# Fitting a minibinder to ATP synthase subunit delta

The site on ATP synthase subunit delta from Bacteroidota posed a mixed chemical problem. Its strands offered a largely hydrophobic surface, while its N-terminal helix set arginines, lysines and acidic residues among nonpolar ones. A binder had to cover the oily patches without burying charges that lacked a partner.

Target sequence: MNTARIAVRYAKALFDLALEKNAVNGVYRDMKNISLLCTMDEVKSVISNPVIPLQKRKDAIIALAGDGADKLTINFIDLIFTHGRGEYLAAAARNFMDLTRRHRGIRQVTLTTAVPVSGEMKREMAALLDDQDPGKIEFNEQTDKSIIGGFILRVDDSYIDASVRNRLNRFRKEFSLAGYAE

Starting minibinder, 94 residues: GLSEEDFKEDFKILKDYANNARENGGDKLQLLIVRLAGKVLVEEYGKELSKEAIKEVEELAKLLEEFEKDLEEDKKMEKEIKEFIENGVGNLKN

The two are predicted to dock like this:
């Protein structure tokens, strides 16, 4: 399993539990602190050093989290090290903070097509996205004939350009370079 | 209408996006968006899918089934982790 995927699972589990326990703000503070600590070479060394016994590595990180850390944070650190996954701690903390921000905000989805999508398709898209996360997704459909065909999709900060325009531009660039080859 | 070659290339882009999402802890929204984008491409292509276009649609559908299974597996793992966090590792059977 990919390291990024594992860290997301730990972060999501902690986030869901913190939400249930009305502890998101406290755990967010703790994750922010942990994320900052994990940028320090001294802390990285403790987390990754196989010579240091697991219990001592765990105890050191718990101590650095501080006496004011939420019980859920302490249990989370205990678990991630006990599972031999202490290396994911920094990524899990960052992912927790991202999940919190996403929960507080509205996710933006923009679909751009060359020709307007049918009214039936537009209704289907809106319904499916709203079912997924009611009131938390803002879906913007737009038409731009200049893309010629295909689509451009933006989800928050991520971006796919699957337009015919993009492919033609890459093709023209390749032919310009190939012209030197004969 | 969308040419056969453009259809194939766009489906390749969708598959690449979906696989990247699977590897990086993607969520149900990404799966839904890929499914919807595939439907938009089919609508733009036209009513009668060629044999090659059908193959592209089937390959994406299979990939999204795998993505769905990944999400279910991830949800199960999250539930187990959540239970351990809530009750503490040393005080539970697992």
């Amino acid at each position: 399993m990919n390291t990024a995927r594992i860290a997301v699972r730990y972060a999501k589990a902690l986030f869901d539990l913190a939400l249930e326990k009305n502890a998101v703000n406290g755990v967010y503070r703790d994750m922010k602190n942990i994320s900052l600590l994990c940028t320090m070479d001294e802390v990285k060394s403790v987390i990754s050093n196989p010579v240091i016994p697991l219990q001592k590595r765990k105890d050191a990180i718990i101590a650095l989290a501080g006496d004011g850390a939420d019980k859920l944070t302490i249990n989370f650190i205990d678990l991630i090290f006990t599972h031999g996954r202490g290396e994911y701690l920094a990524a899990a903390a960052r992912n927790f903070m991202d999940l919190t921000r996403r929960h507080r905000g509205i996710r933006q989805v923009t679909l751009t097509t060359a020709v307007p999508v049918s009214g039936e398709m537009k209704r289907e898209m809106a319904a499916l996205l709203d079912d997924q996360d009611p009131g938390k997704i803002e879906f913007n459909e737009q038409t731009d004939k200049s893309i010629i065909g295909g689509f451009i999709l933006r989800v928050d900060d991520s971006y796919i350009d699957a337009s015919v325009r993009n492919r033609l531009n890459r093709f023209r660039k390749e032919f310009s370079l190939a012209g030197y080859a004969e | 209408g969308l040419s056969e070659e453009d259809f194939k290339e766009d489906f390749k882009i969708l598959k690449d996006y979906a696989n990247n999402a699977r590897e990086n802890g993607g969520d149900k929204l990404q799966l839904l968006i890929v499914r919807l984008a595939g439907k938009v491409l089919v609508e733009e292509y036209g009513k009668e899918l060629s044999k090659e276009a059908i193959k592209e649609v089937e390959e994406l559908a299979k990939l999204l089934e795998e993505f769905e299974k990944d999400l279910e597996e991830d949800k199960k793992m999250e539930k187990e982790i959540k239970e351990f966090i809530e009750n503490g590792v040393g005080n539970l059977k697992n």

The structures here were modeled, so read every effect on binding as a prediction rather than a measurement. In each round, a script made one or more swaps in the working design, meaning the best binder so far. Swaps always name binder residues.

## The rim and the arginines

Round 1 made K28Y, and predicted affinity stayed about level. The binder's Lys28, in helix 2, had rested against target Gln132, which the tyrosine only grazed. Nearby, binder Leu32 shifted from Gln132 to the target's Leu128 and Leu129. The lysine's contact seemed to matter little, and the swap was not kept.

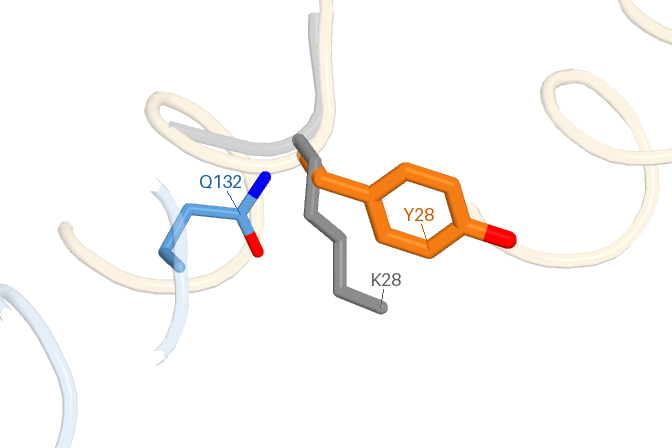
K28Y beside target Gln132, with the old side chain in gray, the new one in orange and the target in blue. These views use one predicted model apiece and draw its polar contacts as dashes; the text follows the consensus of the predictions, so the two can differ.

With D74E, in round 2, the binder ranked below the working design in predicted binding. Like the aspartate, this helix 3 glutamate formed salt bridges with target Arg5 and Arg9, but binder Glu73 and Glu78 lost their own bridges to those arginines. The extra methylene may have disturbed a shared charge network, and the aspartate stayed.

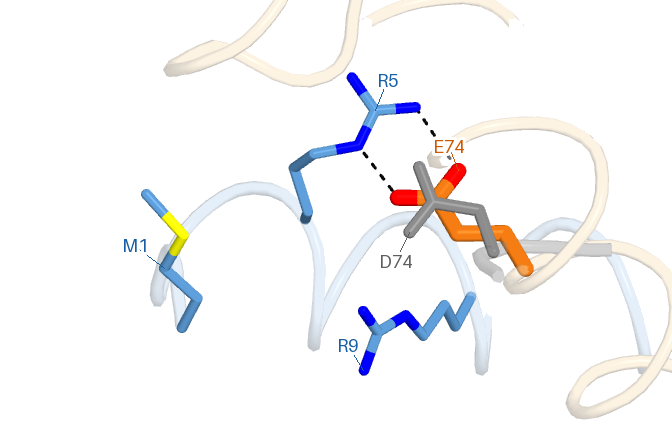
D74E with target Met1, Arg5 and Arg9.

When round 3 made D10S, modeled binding hardly moved. The binder's Asp10, in helix 1, had touched target Ala162 and paired with Arg167. Serine instead hydrogen-bonded to the backbone of Ala162, apparently an even trade, and the working design was unchanged.

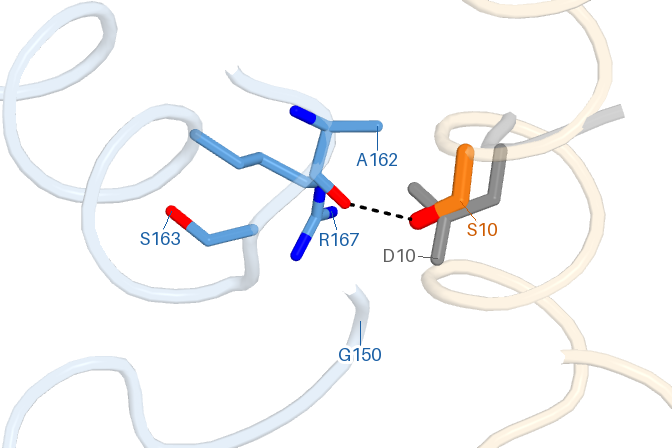
D10S with target Gly150, Ala162, Ser163 and Arg167.

## The hydrophobic patches and their borders

What N20Y, L36Y and I85V did in round 4 was boost predicted binding. Binder Leu36 had lain against target Met125, Leu128 and Leu129. Tyrosine kept Met125, reached the target's Met121, Leu111 and Phe139, and hydrogen-bonded to its Glu141. A ring tipped with a hydroxyl suits such an oily patch with a polar edge.

The smaller binder Val85 let go of target Leu14 and Leu79 but held Leu17, Leu72 and Phe76, while binder position 20 had no lasting contact before or after. L36Y offered the likeliest explanation, though it was never tested alone. All three swaps were carried forward.

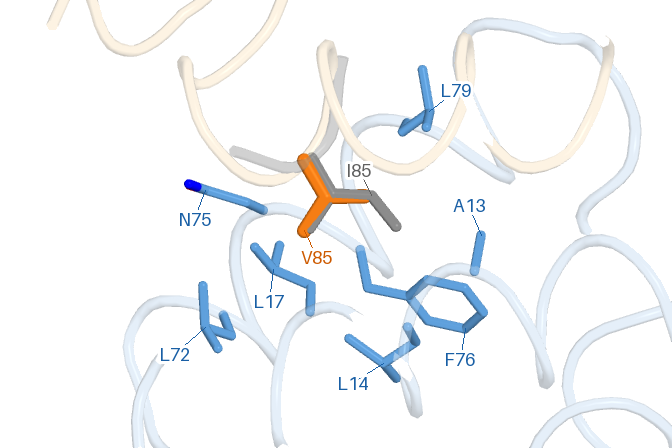
I85V among target Leu14, Leu17, Leu72, Asn75, Phe76 and Leu79.

After E9Q, I33S and I81M in round 5, expected affinity fell. Binder Gln9 and Met81 kept their predecessors' partners. Binder Ile33, however, had covered target Val109, Leu153 and Val155, and serine reached only Leu153. Putting a small polar group on that hydrophobic surface was a plausible cause, and the set was dropped.

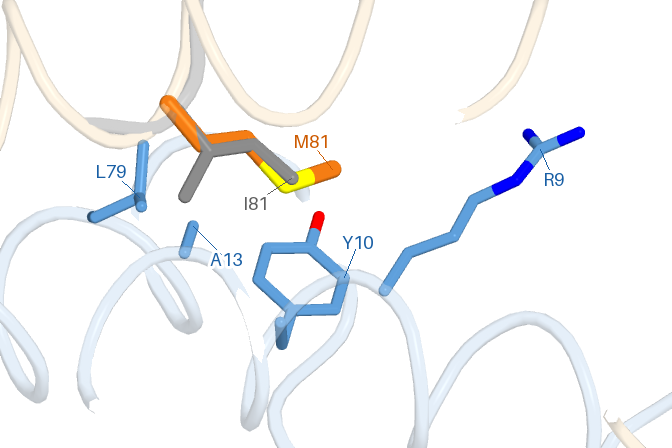
I81M against target Arg9, Tyr10, Ala13 and Leu79.

With K28G, D70E and E78M, round 6 gave a predicted weaker binder than the working design. Binder Met78 could not keep the salt bridge to target Arg9. Target Arg5 still paired with binder Glu70, but lost its hydrogen bond to that position's backbone and its bridge to binder Glu73. Glycine barely reached target Gln132 and may also have loosened helix 2. None was kept.

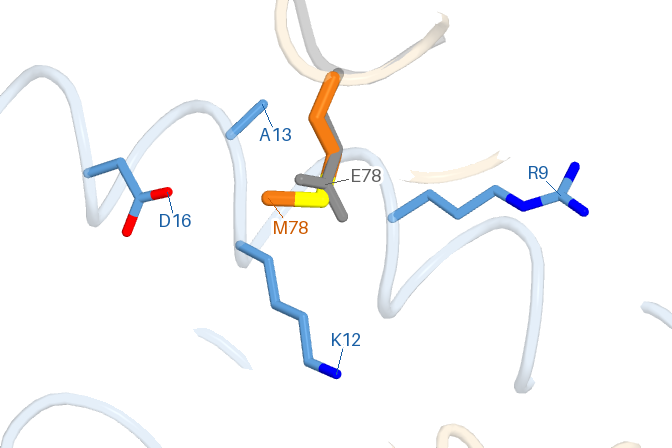
E78M with target Arg9, Lys12, Ala13 and Asp16.

When E9K, L14G and L92A were made in round 7, computed binding dropped steeply. Binder Leu14 had pressed against target Phe151, whereas glycine offered no side chain and tends to destabilize helices. Binder Lys9 put a positive charge beside target Arg167, and Ala92 gave up a faint touch on target Asn75. Lost packing and repulsion could both have contributed, and the set was discarded.

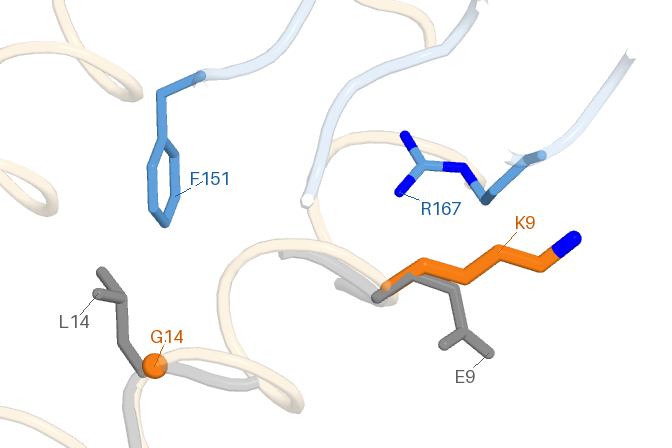
E9K and L14G with target Phe151 and Arg167.

The effect of D10N, N24R and L29K in round 8 was to reduce predicted binding. Binder Asn10 exchanged the bridge to target Arg167 for a backbone hydrogen bond, much as serine had without penalty, and binder Arg24 remained marginal. Binder Lys29 left target Arg107 and paired with Asp133, but lay against the target's Leu129 and Ile137. Holding a charge near those nonpolar groups may have cost more than the bridge returned. The working design stood.

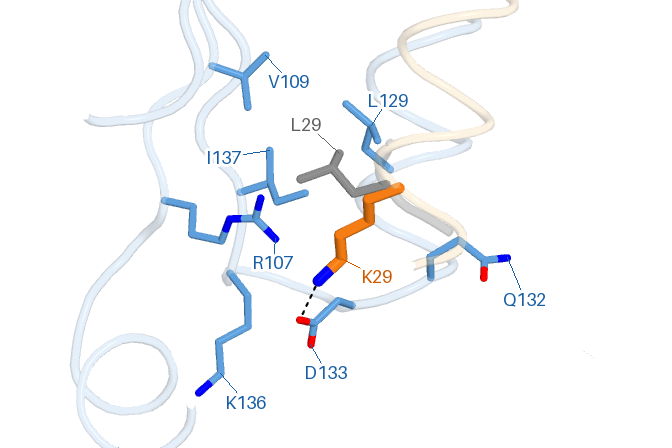
L29K near target Arg107, Leu129, Asp133 and Ile137.

Following Y17N, K82L and L92V in round 9, affinity was predicted to decrease. Binder Leu82 still met target Leu17 but lacked lysine's bridge to Glu20, an acid that now sat close to the binder's Glu86. Binder Asn17 offered target Ile160 less nonpolar surface than tyrosine had, and binder Val92 made no steady contact. Either charge or packing might have explained the decline, and the swaps were set aside.

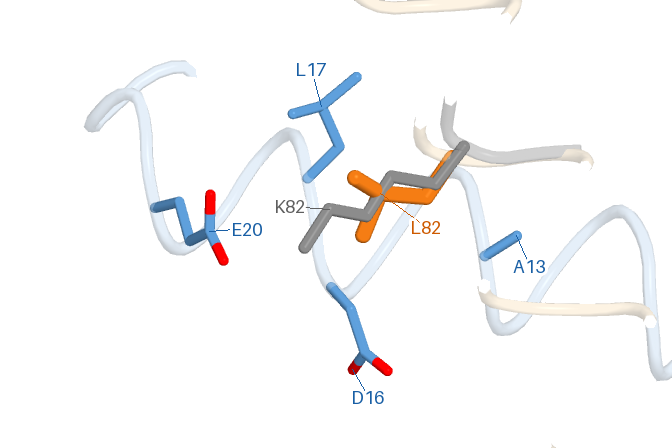
K82L with target Ala13, Asp16, Leu17 and Glu20.

With K28H, in round 10, the binder ranked alongside the working design in modeled binding. Histidine leaned on target Gln132 as lysine had, again suggesting a tolerant rim position. Lysine was retained.

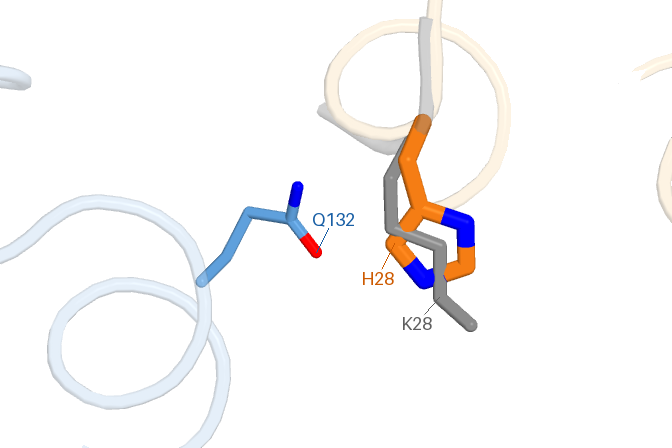
K28H next to target Gln132.

## Around the target's glycine loop

When round 11 introduced E44M, predicted binding went down. Binder Glu44 had rested on target Gly149 and hydrogen-bonded to the backbone of Gly150. Methionine lost both contacts and turned to target Thr113. The exposed backbone seemed to need a polar partner, and the glutamate stayed.

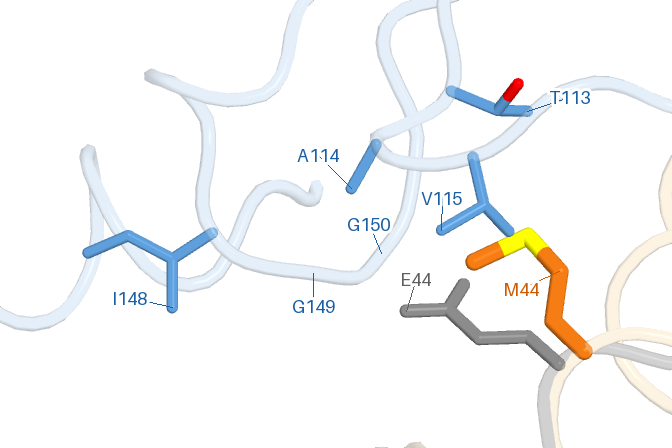
E44M near target Thr113, Gly149 and Gly150.

What D6S, A37T and E78R did in round 12 was weaken computed binding. Binder Ser6 replaced a salt bridge to target Arg167 with a hydrogen bond and lost touch with Val164. Binder Arg78 gained a bridge to target Asp16, but gave up the one to Arg9 and faced the like charge of Lys12. Binder Thr37 still met target Phe151. The altered charge pairing was a likely cost, and none of the swaps went forward.

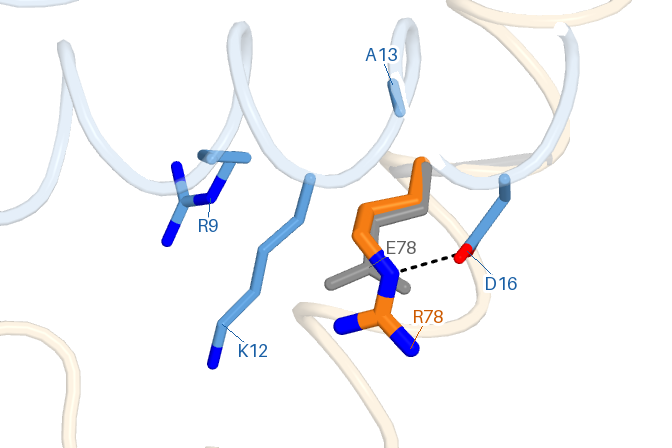
E78R among target Arg9, Lys12, Ala13 and Asp16.

Round 13 tried D10S again, and expected affinity increased. Serine once more traded the bridge to target Arg167 for a hydrogen bond to the backbone of Ala162, and this time binder Tyr17 gained contact with target Leu153. The local trade did not explain the difference from round 3, although the working design now held the round 4 swaps, so context may have mattered. D10S was carried forward.

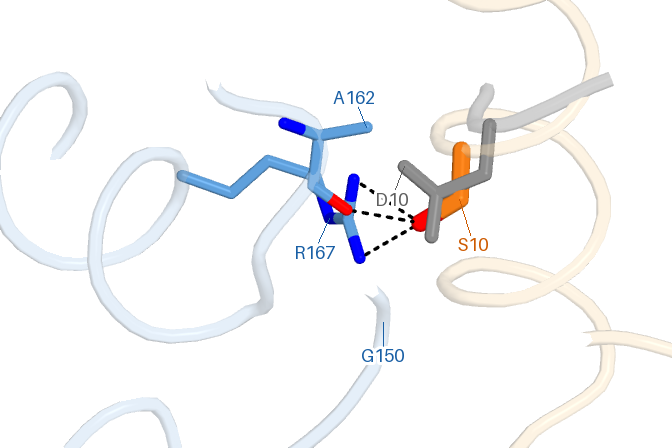
D10S beside target Gly150, Ala162 and Arg167.

## Across the strands and the N-terminal helix

With N24M, Q30H and A37I, the round 14 binder ranked above the working design in predicted binding. Binder Ala37 had touched only target Phe151, while isoleucine also reached Leu111 and Leu153, apparently filling spare hydrophobic space. Binder His30 hydrogen-bonded to target Asp156, and binder Met24 settled against target Ala4, both from positions that had scarcely met the target. Any of them could have helped, and all joined the working design.

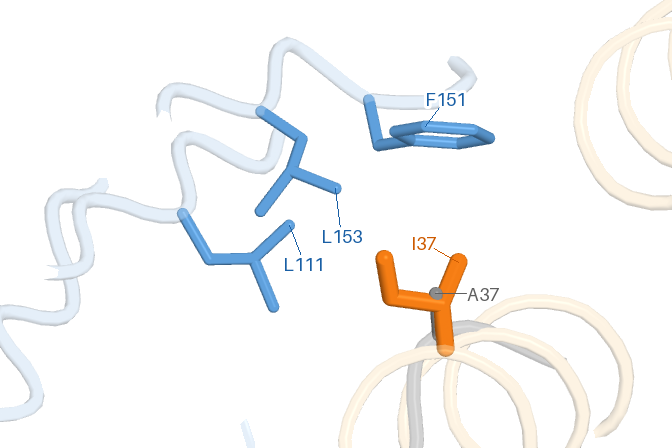
A37I against target Leu111, Phe151 and Leu153.

When L32G, E78D and V89F were made in round 15, modeled binding declined. Binder Gly32 nearly lost target Leu128 and probably made helix 2 less stable. The shorter binder Asp78 kept its bridge to target Arg9 but no longer reached Ala13, while binder Phe89 met the same partners as valine. The effects could not be separated, and the set was dropped.

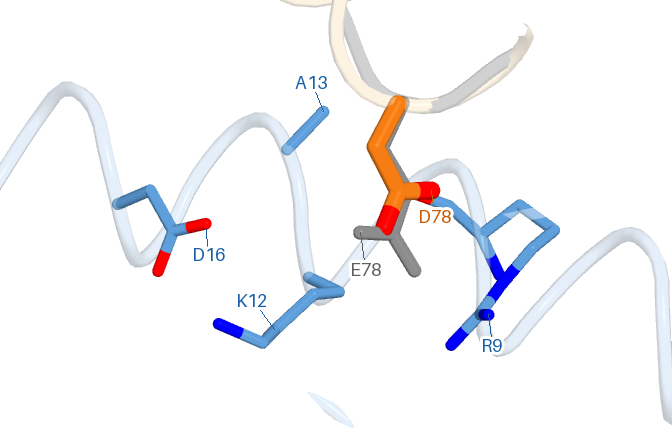
E78D with target Arg9, Lys12, Ala13 and Asp16.

What I33L did in round 16, essentially, was leave predicted binding as it was. Leucine kept target Val109 and Val155 and exchanged Leu153 for Met125 and Phe139. Taken with the serine of round 5, this suggested that nonpolar bulk mattered more here than exact branching. Isoleucine stayed.

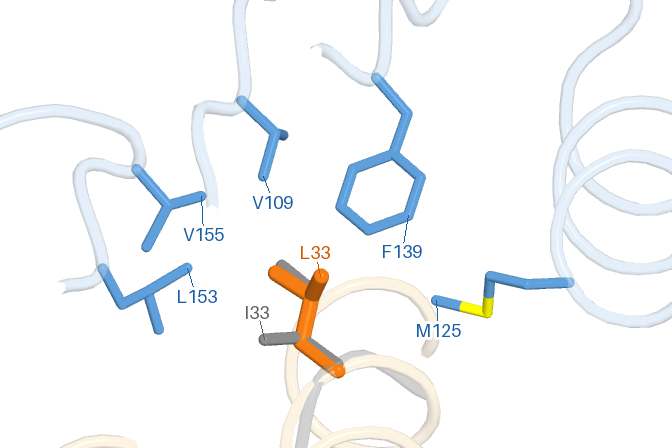
I33L among target Val109, Met125, Phe139, Leu153 and Val155.

After E44Q in round 17, computed affinity held roughly steady, and the swap was not adopted. Glutamine removed the charge but preserved the hydrogen bond to the backbone of target Gly150. Since methionine had lost both and fared worse, the hydrogen bond appeared to be the useful feature.

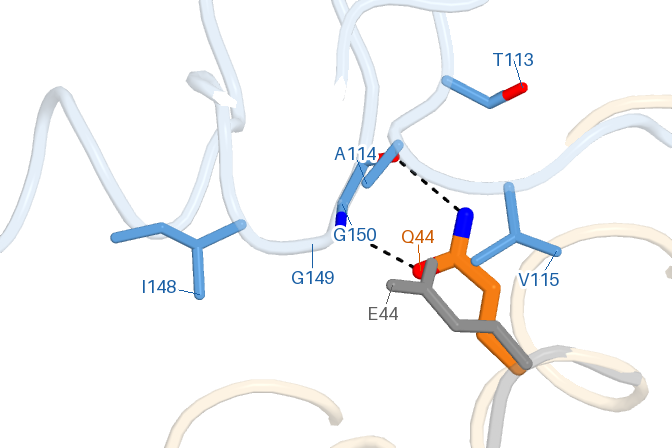
E44Q near target Thr113, Gly149 and Gly150.

## The whole interface

The best design overall came from round 14 and carried D10S, N20Y, N24M, Q30H, L36Y, A37I and I85V. It was predicted to bind far better than the starting design, and its interface was modeled with confidence.

Final sequence: GLSEEDFKESFKILKDYANYAREMGGDKLHLLIVRYIGKVLVEEYGKELSKEAIKEVEELAKLLEEFEKDLEEDKKMEKEIKEFVENGVGNLKN

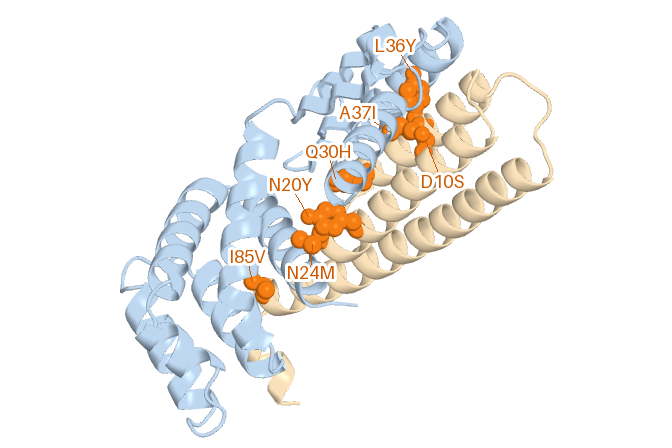
The final complex, with the target in pale blue, the binder in pale orange and the side chains that differ from the start as orange spheres.

The predictions favored generous nonpolar cover over the target's strands and Phe151. On the binder, that meant isoleucine or leucine at 33, isoleucine at 37, Leu14, Tyr17 and Leu29, and a tyrosine at 36 that also reached target Glu141. Binder Met77, Ile81, Phe84 and Val85 covered the target's helical patch. Many of these preferences were inferred from grouped swaps or from contacts alone.

Among polar contacts, the predictions favored binder acids at 70, 73, 74 and 78 facing target Arg5 and Arg9, with aspartate preferred at 74. Binder Asp6 paired with target Arg167, and binder Lys82 with target Glu20. Exposed target backbone was best served by hydrogen-bonding side chains: serine at binder position 10, and glutamate or glutamine at 44. The changes to avoid, by these predictions, were glycine in the binder's contact helices, small polar or charged groups on the hydrophobic patches, methionine at 44, and swaps that broke up the acidic network around target Arg5 and Arg9.